The target is a VOC family protein from Actinomycetota, with this sequence: MSRLKDVCFDCADPWTLATWWAPVLDYGMRPHTAEDLAELRAQGLEGPQADPSVALDPIEGSGPTIWFNLVPEAKTVKNRVHLDVFGDVAELEEHGATVLHVLPDWTVMSDPEGNEFCVFARRSAS

The starting design is an 81-residue minibinder: MERFYFKLNGKLVAATEEENKEVAEVYEKYANEAEGYEDYQKALEEELKEEGIDARVYFFFLPKELRGLLLRIAKRLAKEQ

The predicted pose of the binder on its target:
Amino acid sequence: MSRLKDVCFDCADPWTLATWWAPVLDYGMRPHTAEDLAELRAQGLEGPQADPSVALDPIEGSGPTIWFNLVPEAKTVKNRVHLDVFGDVAELEEHGATVLHVLPDWTVMSDPEGNEFCVFARRSAS
Amino acid sequence: MERFYFKLNGKLVAATEEENKEVAEVYEKYANEAEGYEDYQKALEEELKEEGIDARVYFFFLPKELRGLLLRIAKRLAKEQ
Repeated sequence: MSRLKDVCFDCADPWTLATWWAPVLDYGMRPHTAEDLAELRAQGLEGPQADPSVALDPIEGSGPTIWFNLVPEAKTVKNRVHLDVFGDVAELEEHGATVLHVLPDWTVMSDPEGNEFCVFARRSAS
Repeated sequence: MERFYFKLNGKLVAATEEENKEVAEVYEKYANEAEGYEDYQKALEEELKEEGIDARVYFFFLPKELRGLLLRIAKRLAKEQ
């Protein structure tokens, strides 16, 4: 029997995309230990922003870890899996998301790398 | 160059491009001298709380030499709210 462990984004720039999503999800960047940084340096990579795999964890409460993994492939088609978030569309636009479609009960937006996600108002009206 | 994001008194705000450039310059100066990057998020949030600013900080593992600059940026952004 399996269960949900983590969610992963494949992306072009793990650090930049993770830092963009952190305030959207109210998640925090997982700290790098001295061992993690030494391992990166052994690969010729300096500092956490050069890490090809970056994690966000919940700041409060519980939820899955969300990974951002460097891949060579560019996005060319619509994603078949997406996140739903509670949030404010105008605030997310100022943050750098793009409105794709406005629907009666949610708005479809894209993140800076073009990943689609759906935005719902924080009210418990459903 | 990444943008630095805060949630100050419940509102999501970002540092300006000029402020991000300032942070990047300090980072470049100290990054190779730091043995490790520490998450000082809670310490910075506690210091801002003592100043009457309810903050959540979304940047964590940077050289400690950035604390004063990041604090100044957060206080400026809070006054603009």

The site of interest combines several parts of the target. Helices supply W15, T19, W20, A22, P23, P48, Q49, E91 and H95, a strand supplies Y27, G28 and M29, and loops add D26, P31, I59 and E60. The surface therefore mixes aromatic and aliphatic groups with acidic ones. All structures and binding effects described here are model predictions, and experiments might show something different.

Each candidate is made by changing the binder in the baseline, the best design so far. The first baseline is the starting design, which the model cannot place on the target with confidence.

The first candidate combines L12N, in the binder's second strand, with A31Y, in its first helix. Predicted affinity is lower. One change trades a hydrocarbon side chain for a polar amide, and the other replaces a methyl group with a bulky ring. Neither design has a reliable pose, so contacts cannot explain the difference, and both changes are dropped.

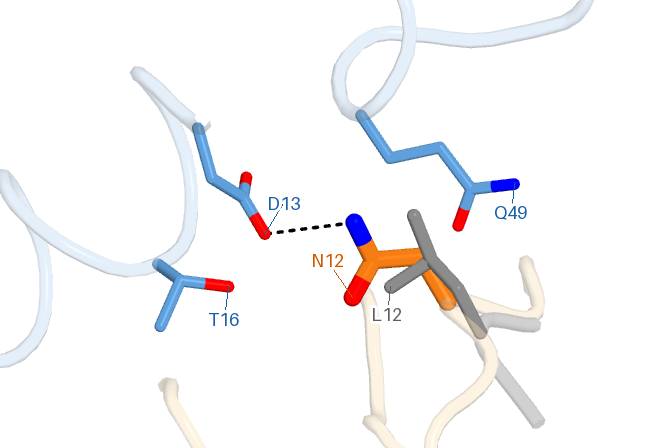
L12N near target D13, T16 and Q49, with the old binder laid onto the new pose, the old side chain in gray, the new one in orange and target residues in blue. Each close-up shows one of several predicted models, with close polar atoms joined by dashes; some don't hold up in repeat predictions, and the text doesn't count them.

R56K, in a binder loop, gives a candidate that is predicted to bind more weakly. Lysine keeps the positive charge but lacks arginine's broad guanidinium group, with its greater capacity for hydrogen bonding. This suggests that charge alone is not enough here, although no partner can be assigned while the placement is uncertain.

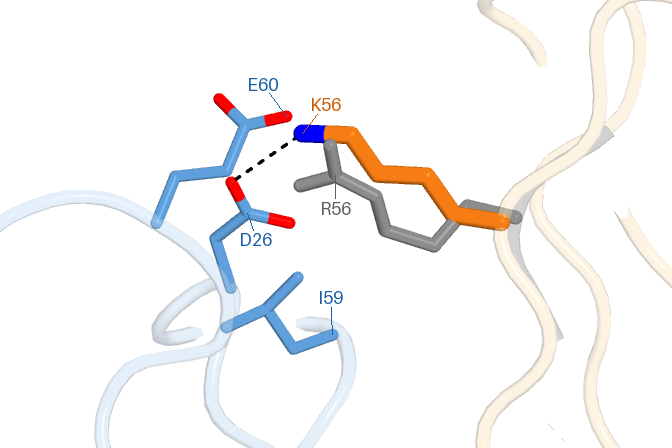
R56K with target D26, I59 and E60.

With the loop changes R56E and F60V, the design is less likely to bind, by the model. The first reverses a charge and the second shrinks an aromatic side chain to a small branched one. There is still no dependable pose, and either could be responsible.

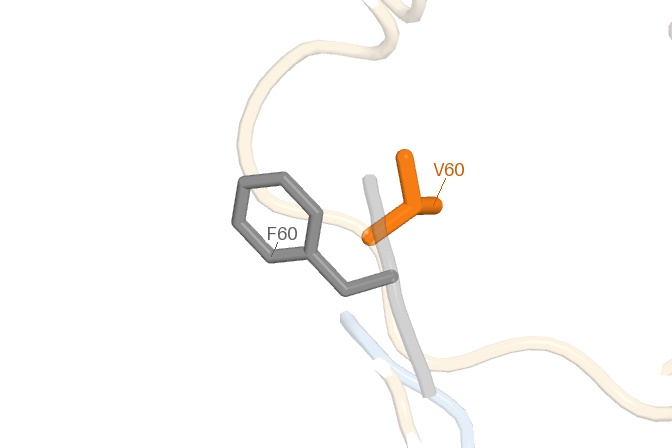
F60V, with the old binder laid onto the new pose and no target residue close enough to be drawn.

Pairing L12S in the second strand with Y58W in a loop lowers predicted affinity. Serine removes most of the nonpolar surface at binder position 12, while tryptophan enlarges the ring at 58 and gives up the hydroxyl. The binder's placement remains unresolved, so neither effect can be tied to a contact.

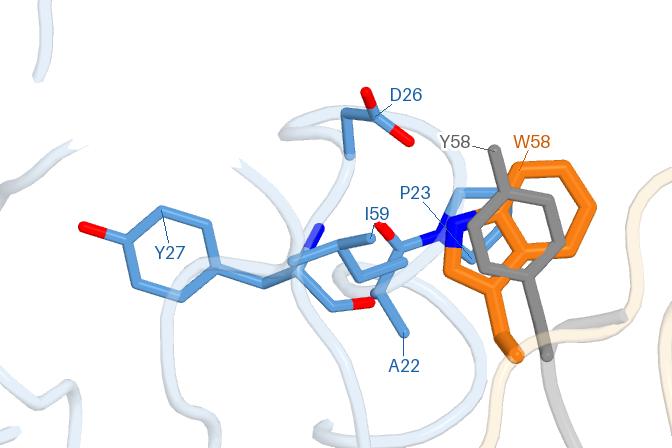
Y58W with target A22, P23, D26, Y27 and I59.

The next candidate carries R56M and F60H, and it is predicted to bind more weakly than the baseline. The loop loses a positive charge and exchanges a hydrophobic ring for a smaller, more polar one. Without a trustworthy complex, the cause stays open.

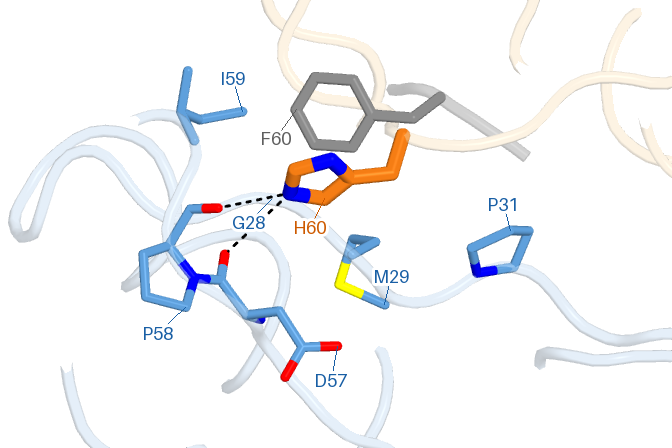
F60H near target G28, M29, P31, D57, P58 and I59, with the old binder laid onto the new pose.

Q41W, in the binder's second helix, comes together with the loop change Y58M. Predicted affinity is lower. In effect, a ring is added to the helix and another is taken from the loop, and the model again finds no definite way to dock the binder.

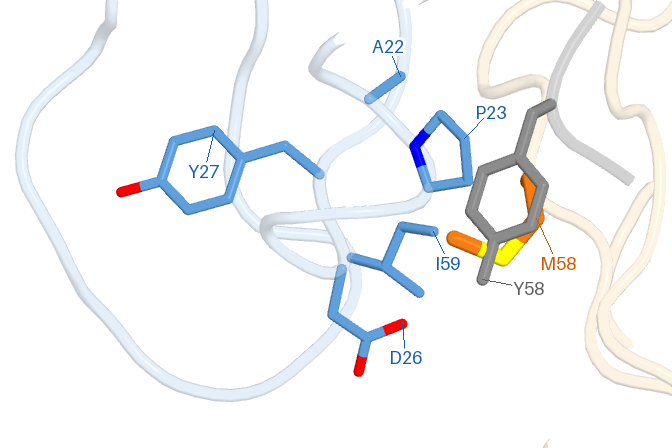
Y58M with target A22, P23, D26, Y27 and I59.

R56M on its own makes the design less likely to bind, by the model. Methionine is long and flexible but uncharged. No reliable contacts are available, yet lysine and methionine have now each fallen short as single changes, which points to a preference for arginine itself. The starting design is still the baseline.

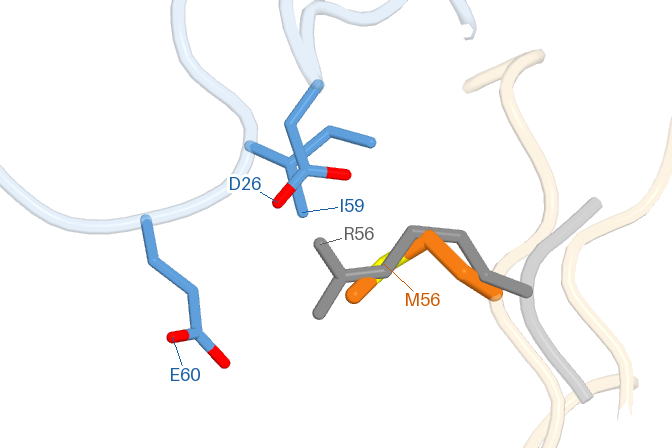
R56M with target D26, I59 and E60.

E2R, in the loop at the binder's N terminus, is combined with L12I in the second strand. Predicted affinity is higher, and the binder now takes a defined position on the target. Its I12 rests against target P23, V24, E91 and H95 and makes a backbone hydrogen bond to E91, whereas its R2 has no consistent partner.

Isoleucine branches at the beta carbon and generally favors strands, so it may steady this segment while fitting the helical surface opposite. E2R may also help, by making the binder less negative near a site with several acidic residues. The two contributions cannot be separated, and both changes enter the new baseline.

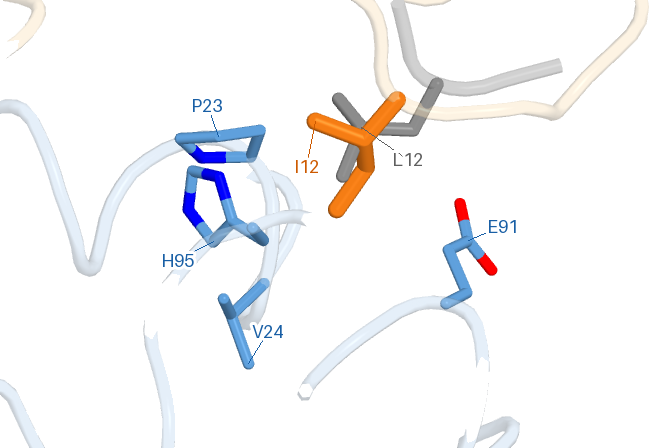
L12I with target P23, V24, E91 and H95.

A candidate with Y5S in the first strand and R56N in the loop is predicted to bind much more weakly. In the baseline, binder Y5 lies against target T19, W20, P23 and H95. Binder R56 forms salt bridges with target D26 and E60 and leans on I59, which offers a reason for the earlier preference for arginine. Serine cannot cover the area of a ring, and asparagine is short and neutral. Either loss could explain why the defined pose disappears.

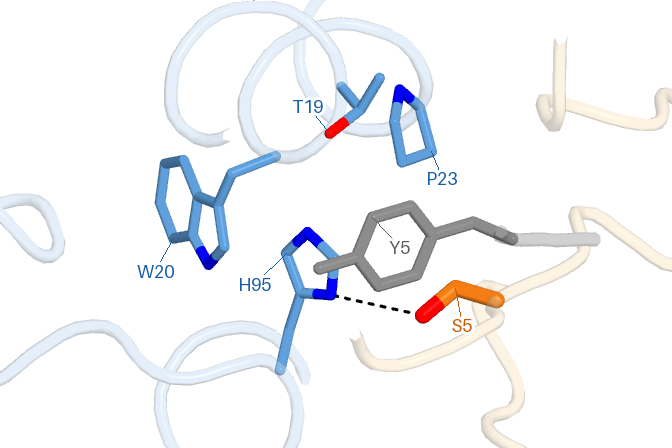
Y5S with target T19, W20, P23 and H95.

Introducing tyrosines through I12Y and Q41Y lowers predicted affinity, and the placement becomes uncertain. Binder I12 had fitted against target P23, V24, E91 and H95, while binder Q41 only grazed target I59. A long aromatic side chain may be too large for the space at position 12, though the change in the second helix could also contribute.

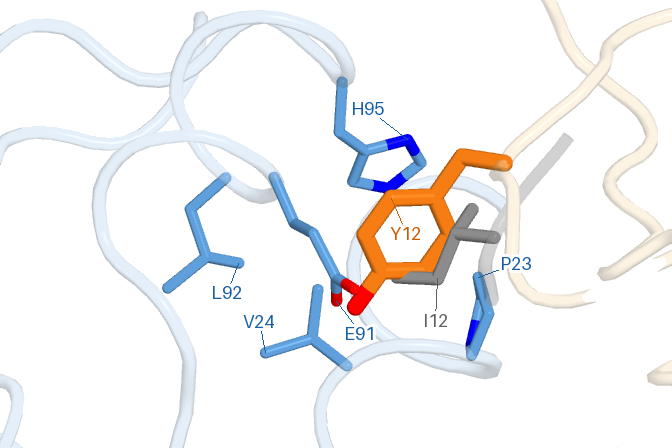
I12Y with target P23, V24, E91, L92 and H95.

The single change Y5F leaves the design less likely to bind, by the model. Phenylalanine keeps the ring that met target T19, W20, P23 and H95, yet the model can no longer position the binder reliably. The hydroxyl therefore seems to matter. No hydrogen bond is identified for it in the baseline, so the contacts do not show why.

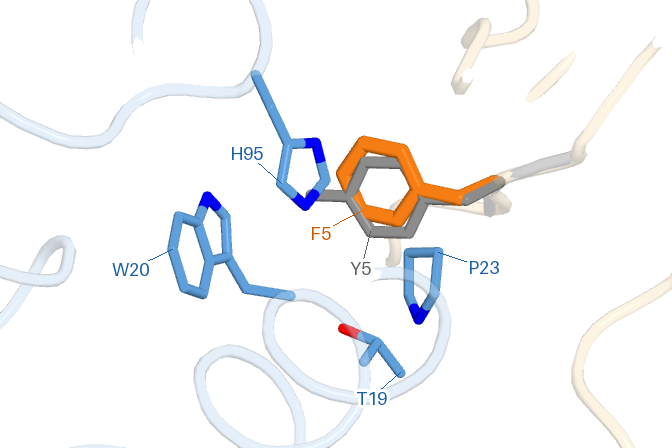
Y5F with target T19, W20, P23 and H95.

When the loop receives R56Y and F61W, predicted affinity is far lower. Tyrosine cannot reproduce arginine's salt bridges with target D26 and E60, and tryptophan needs more room than the phenylalanine that sat against target P31. The candidate has no settled pose. Loss of the arginine is a plausible cause, given the other results at position 56, but F61W is not tested alone.

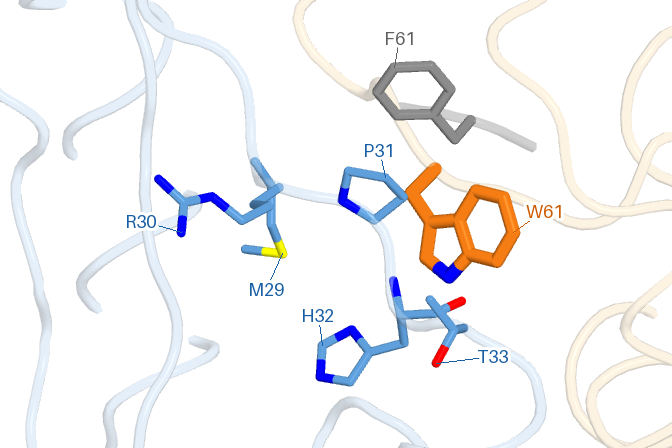
F61W near target M29, R30, P31, H32 and T33, with the variant laid onto the earlier design's pose.

I12L restores the original strand residue, and A31G accompanies it in the first helix. This candidate is predicted to bind much more weakly, and its position on the target is no longer clear. Because the binder still has R2, that arginine is not sufficient to hold the pose here. Leucine may fit target P23, V24, E91 and H95 less well than its isomer does. However, although binder A31 only brushed target L37, glycine tends to destabilize helices and could do harm of its own.

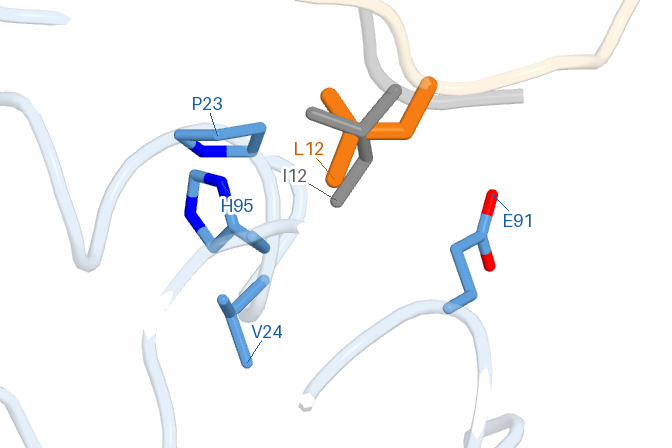
I12L with target P23, V24, E91 and H95.

Y58W and F60L together give a lower predicted affinity. In the baseline loop, Y58 contacts target A22, P23 and I59 and hydrogen-bonds to D26, while F60 covers target G28 and M29. Both replacements are hydrophobic, but no reliable pose survives. The likely lesson is that this surface responds to shape and to the placement of polar groups as well as to nonpolar area.

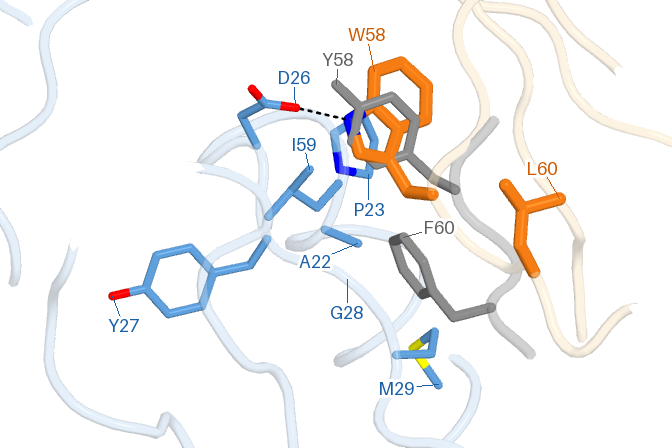
Y58W and F60L with target A22, P23, D26, Y27, G28, M29 and I59.

The next candidate changes the second helix with Q41R and L44F. It is predicted to bind much more tightly. Where glutamine scarcely reached target I59, binder R41 now packs against it. Position 44 has no persistent target contact as either leucine or phenylalanine, so any effect there is probably indirect, perhaps through packing within the binder.

The whole pose also shifts. Binder Y58 and F60 gain backbone-to-backbone hydrogen bonds with target M29, and binder F59 comes to rest on the same residue. In exchange, binder K7 loses its salt bridge with target D26, along with its packing on target P23 and its hydrogen bond to that residue's backbone. The new pairing with the target strand may outweigh those losses, since backbone hydrogen bonds can hold a loop in a precise register. Neither change can be credited alone, and both are carried into the baseline.

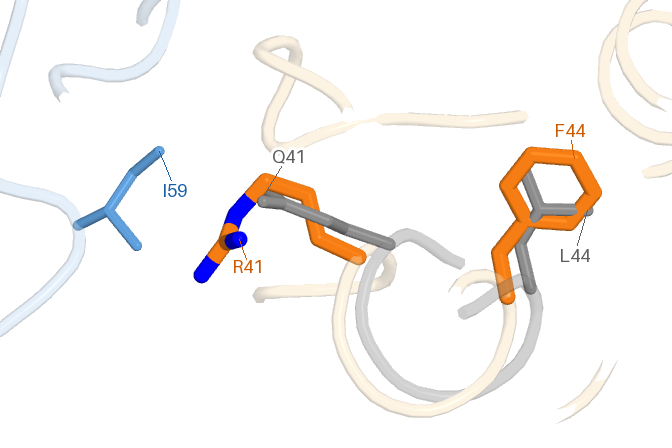
Q41R and L44F with target I59.

With Y5L and Y58Q, the design is far less likely to bind, by the model. The changes remove the strand ring that lay on target T19, W20, P23 and H95 and the loop ring that lay on target A22, P23 and I59. Glutamine could in principle keep the backbone hydrogen bond to target M29, but the candidate cannot be placed with confidence. Aromatic packing around target P23 may be what positions the backbone for such bonds.

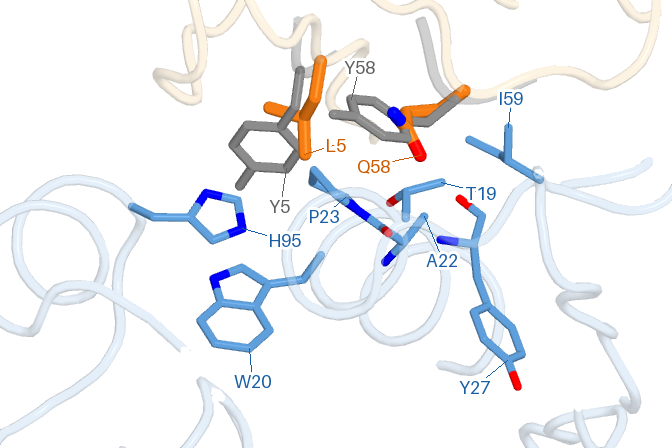
Y58Q and Y5L with target T19, W20, A22, P23, Y27, I59 and H95.

R2N and R56Q replace two loop arginines with neutral amides, and predicted affinity is much lower. In the current baseline, binder R2 has a salt bridge to target D13 and touches W15. Asparagine instead hydrogen-bonds to target W15 and contacts Q49. At binder position 56, the salt bridges with target D26 and E60 give way to a glancing contact with D26.

Binder F60, although unchanged, loses its backbone hydrogen bond with target M29 and its contact with target D57. Charge pairs may thus help keep other parts of the interface aligned, though the share due to each arginine is unknown.

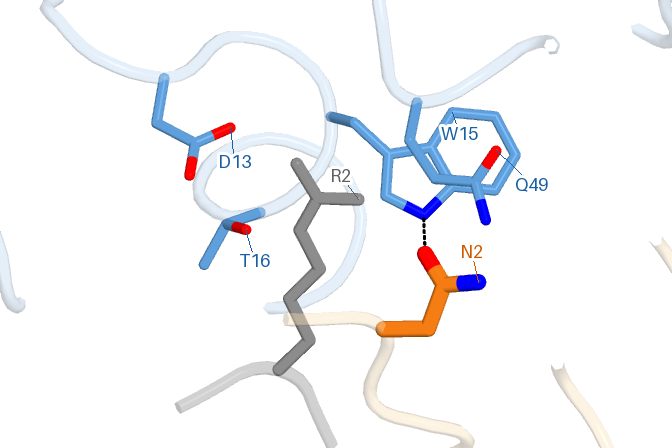
R2N with target D13, W15, T16 and Q49.

Combining K11E in the second strand with A24G in the first helix yields a candidate predicted to bind far more weakly. Binder K11 had lightly touched target E91, and binder A24 had made a backbone hydrogen bond to target Q49. Neither replacement keeps a steady contact. Binder I12 also loses its hydrogen bond to target E91, and binder R41 its packing on target I59. Repulsion between the new glutamate and target E91 is one reasonable explanation, and a helix loosened by glycine is another.

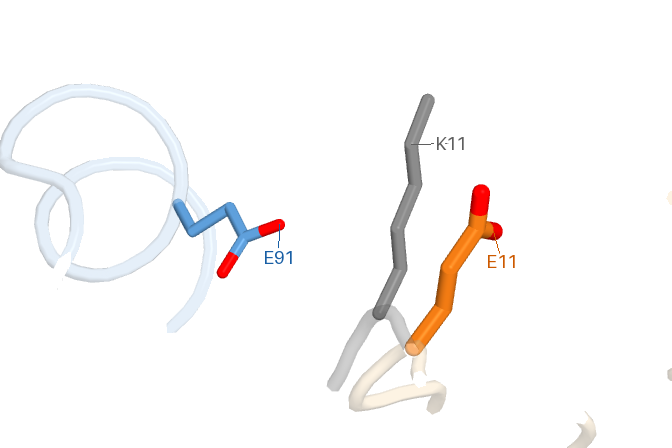
K11E with target E91.

A14E, a single change in the second strand, gives a higher predicted affinity. Neither alanine nor glutamate makes a lasting contact with the target, so direct contacts do not account for the gain. An effect on the binder's own conformation is possible. The change is kept.

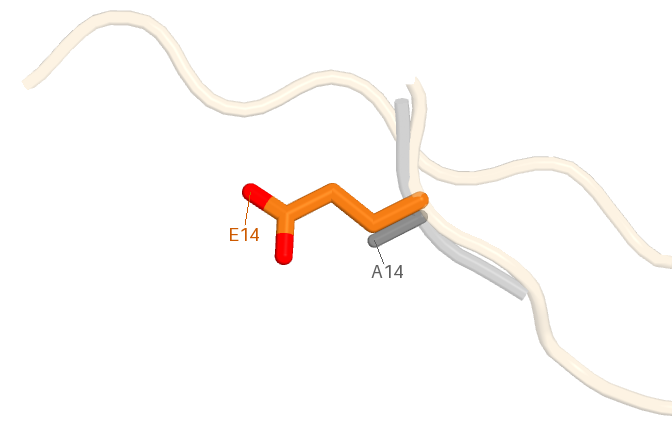
A14E, with no target residue close enough to be drawn.

This candidate is the best design overall. It carries E2R, L12I, A14E, Q41R and L44F, has a confidently modelled interface, and is predicted to bind much more tightly than the starting design.

Its sequence is: MRRFYFKLNGKIVEATEEENKEVAEVYEKYANEAEGYEDYRKAFEEELKEEGIDARVYFFFLPKELRGLLLRIAKRLAKEQ

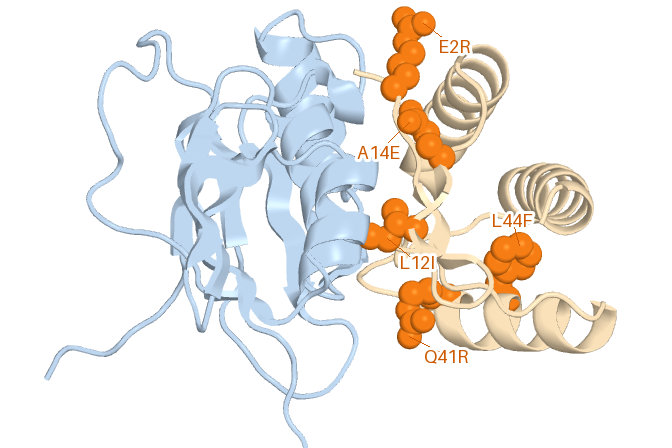
The final complex, with the target in pale blue, the binder in pale orange and the side chains that differ from the start as orange spheres.

Against this target, the predictions favor a binder that covers the helical surface around target P23 with closely fitted side chains. At binder position 5 that means tyrosine, lying on target T19, W20, P23 and H95, where even phenylalanine lowers predicted affinity. At binder position 12 they point to isoleucine, against target P23, E91 and H95, although that evidence comes entirely from paired changes.

They also favor a binder loop that runs along the target strand. Binder Y58 and F60 make backbone hydrogen bonds with target M29, and the aromatic run from Y58 to F61 spreads over target W15, A22, P23, G28, M29, P31, D57 and I59. Just before it, binder position 56 is best left as arginine, bridging target D26 and E60. In the second helix, R41 against target I59 is favored together with F44. The binder's first helix extends the interface, with A24, Y27, E28 and A31 gathered around target P48 and Q49, while binder E14 helps the prediction without an evident contact.

The changes to avoid, by the model, are replacing binder Y5 or R56 and, on the less direct evidence of paired changes, reshaping the loop's aromatic side chains, putting glycine in the first helix, or placing an acidic residue at binder position 11 beside target E91.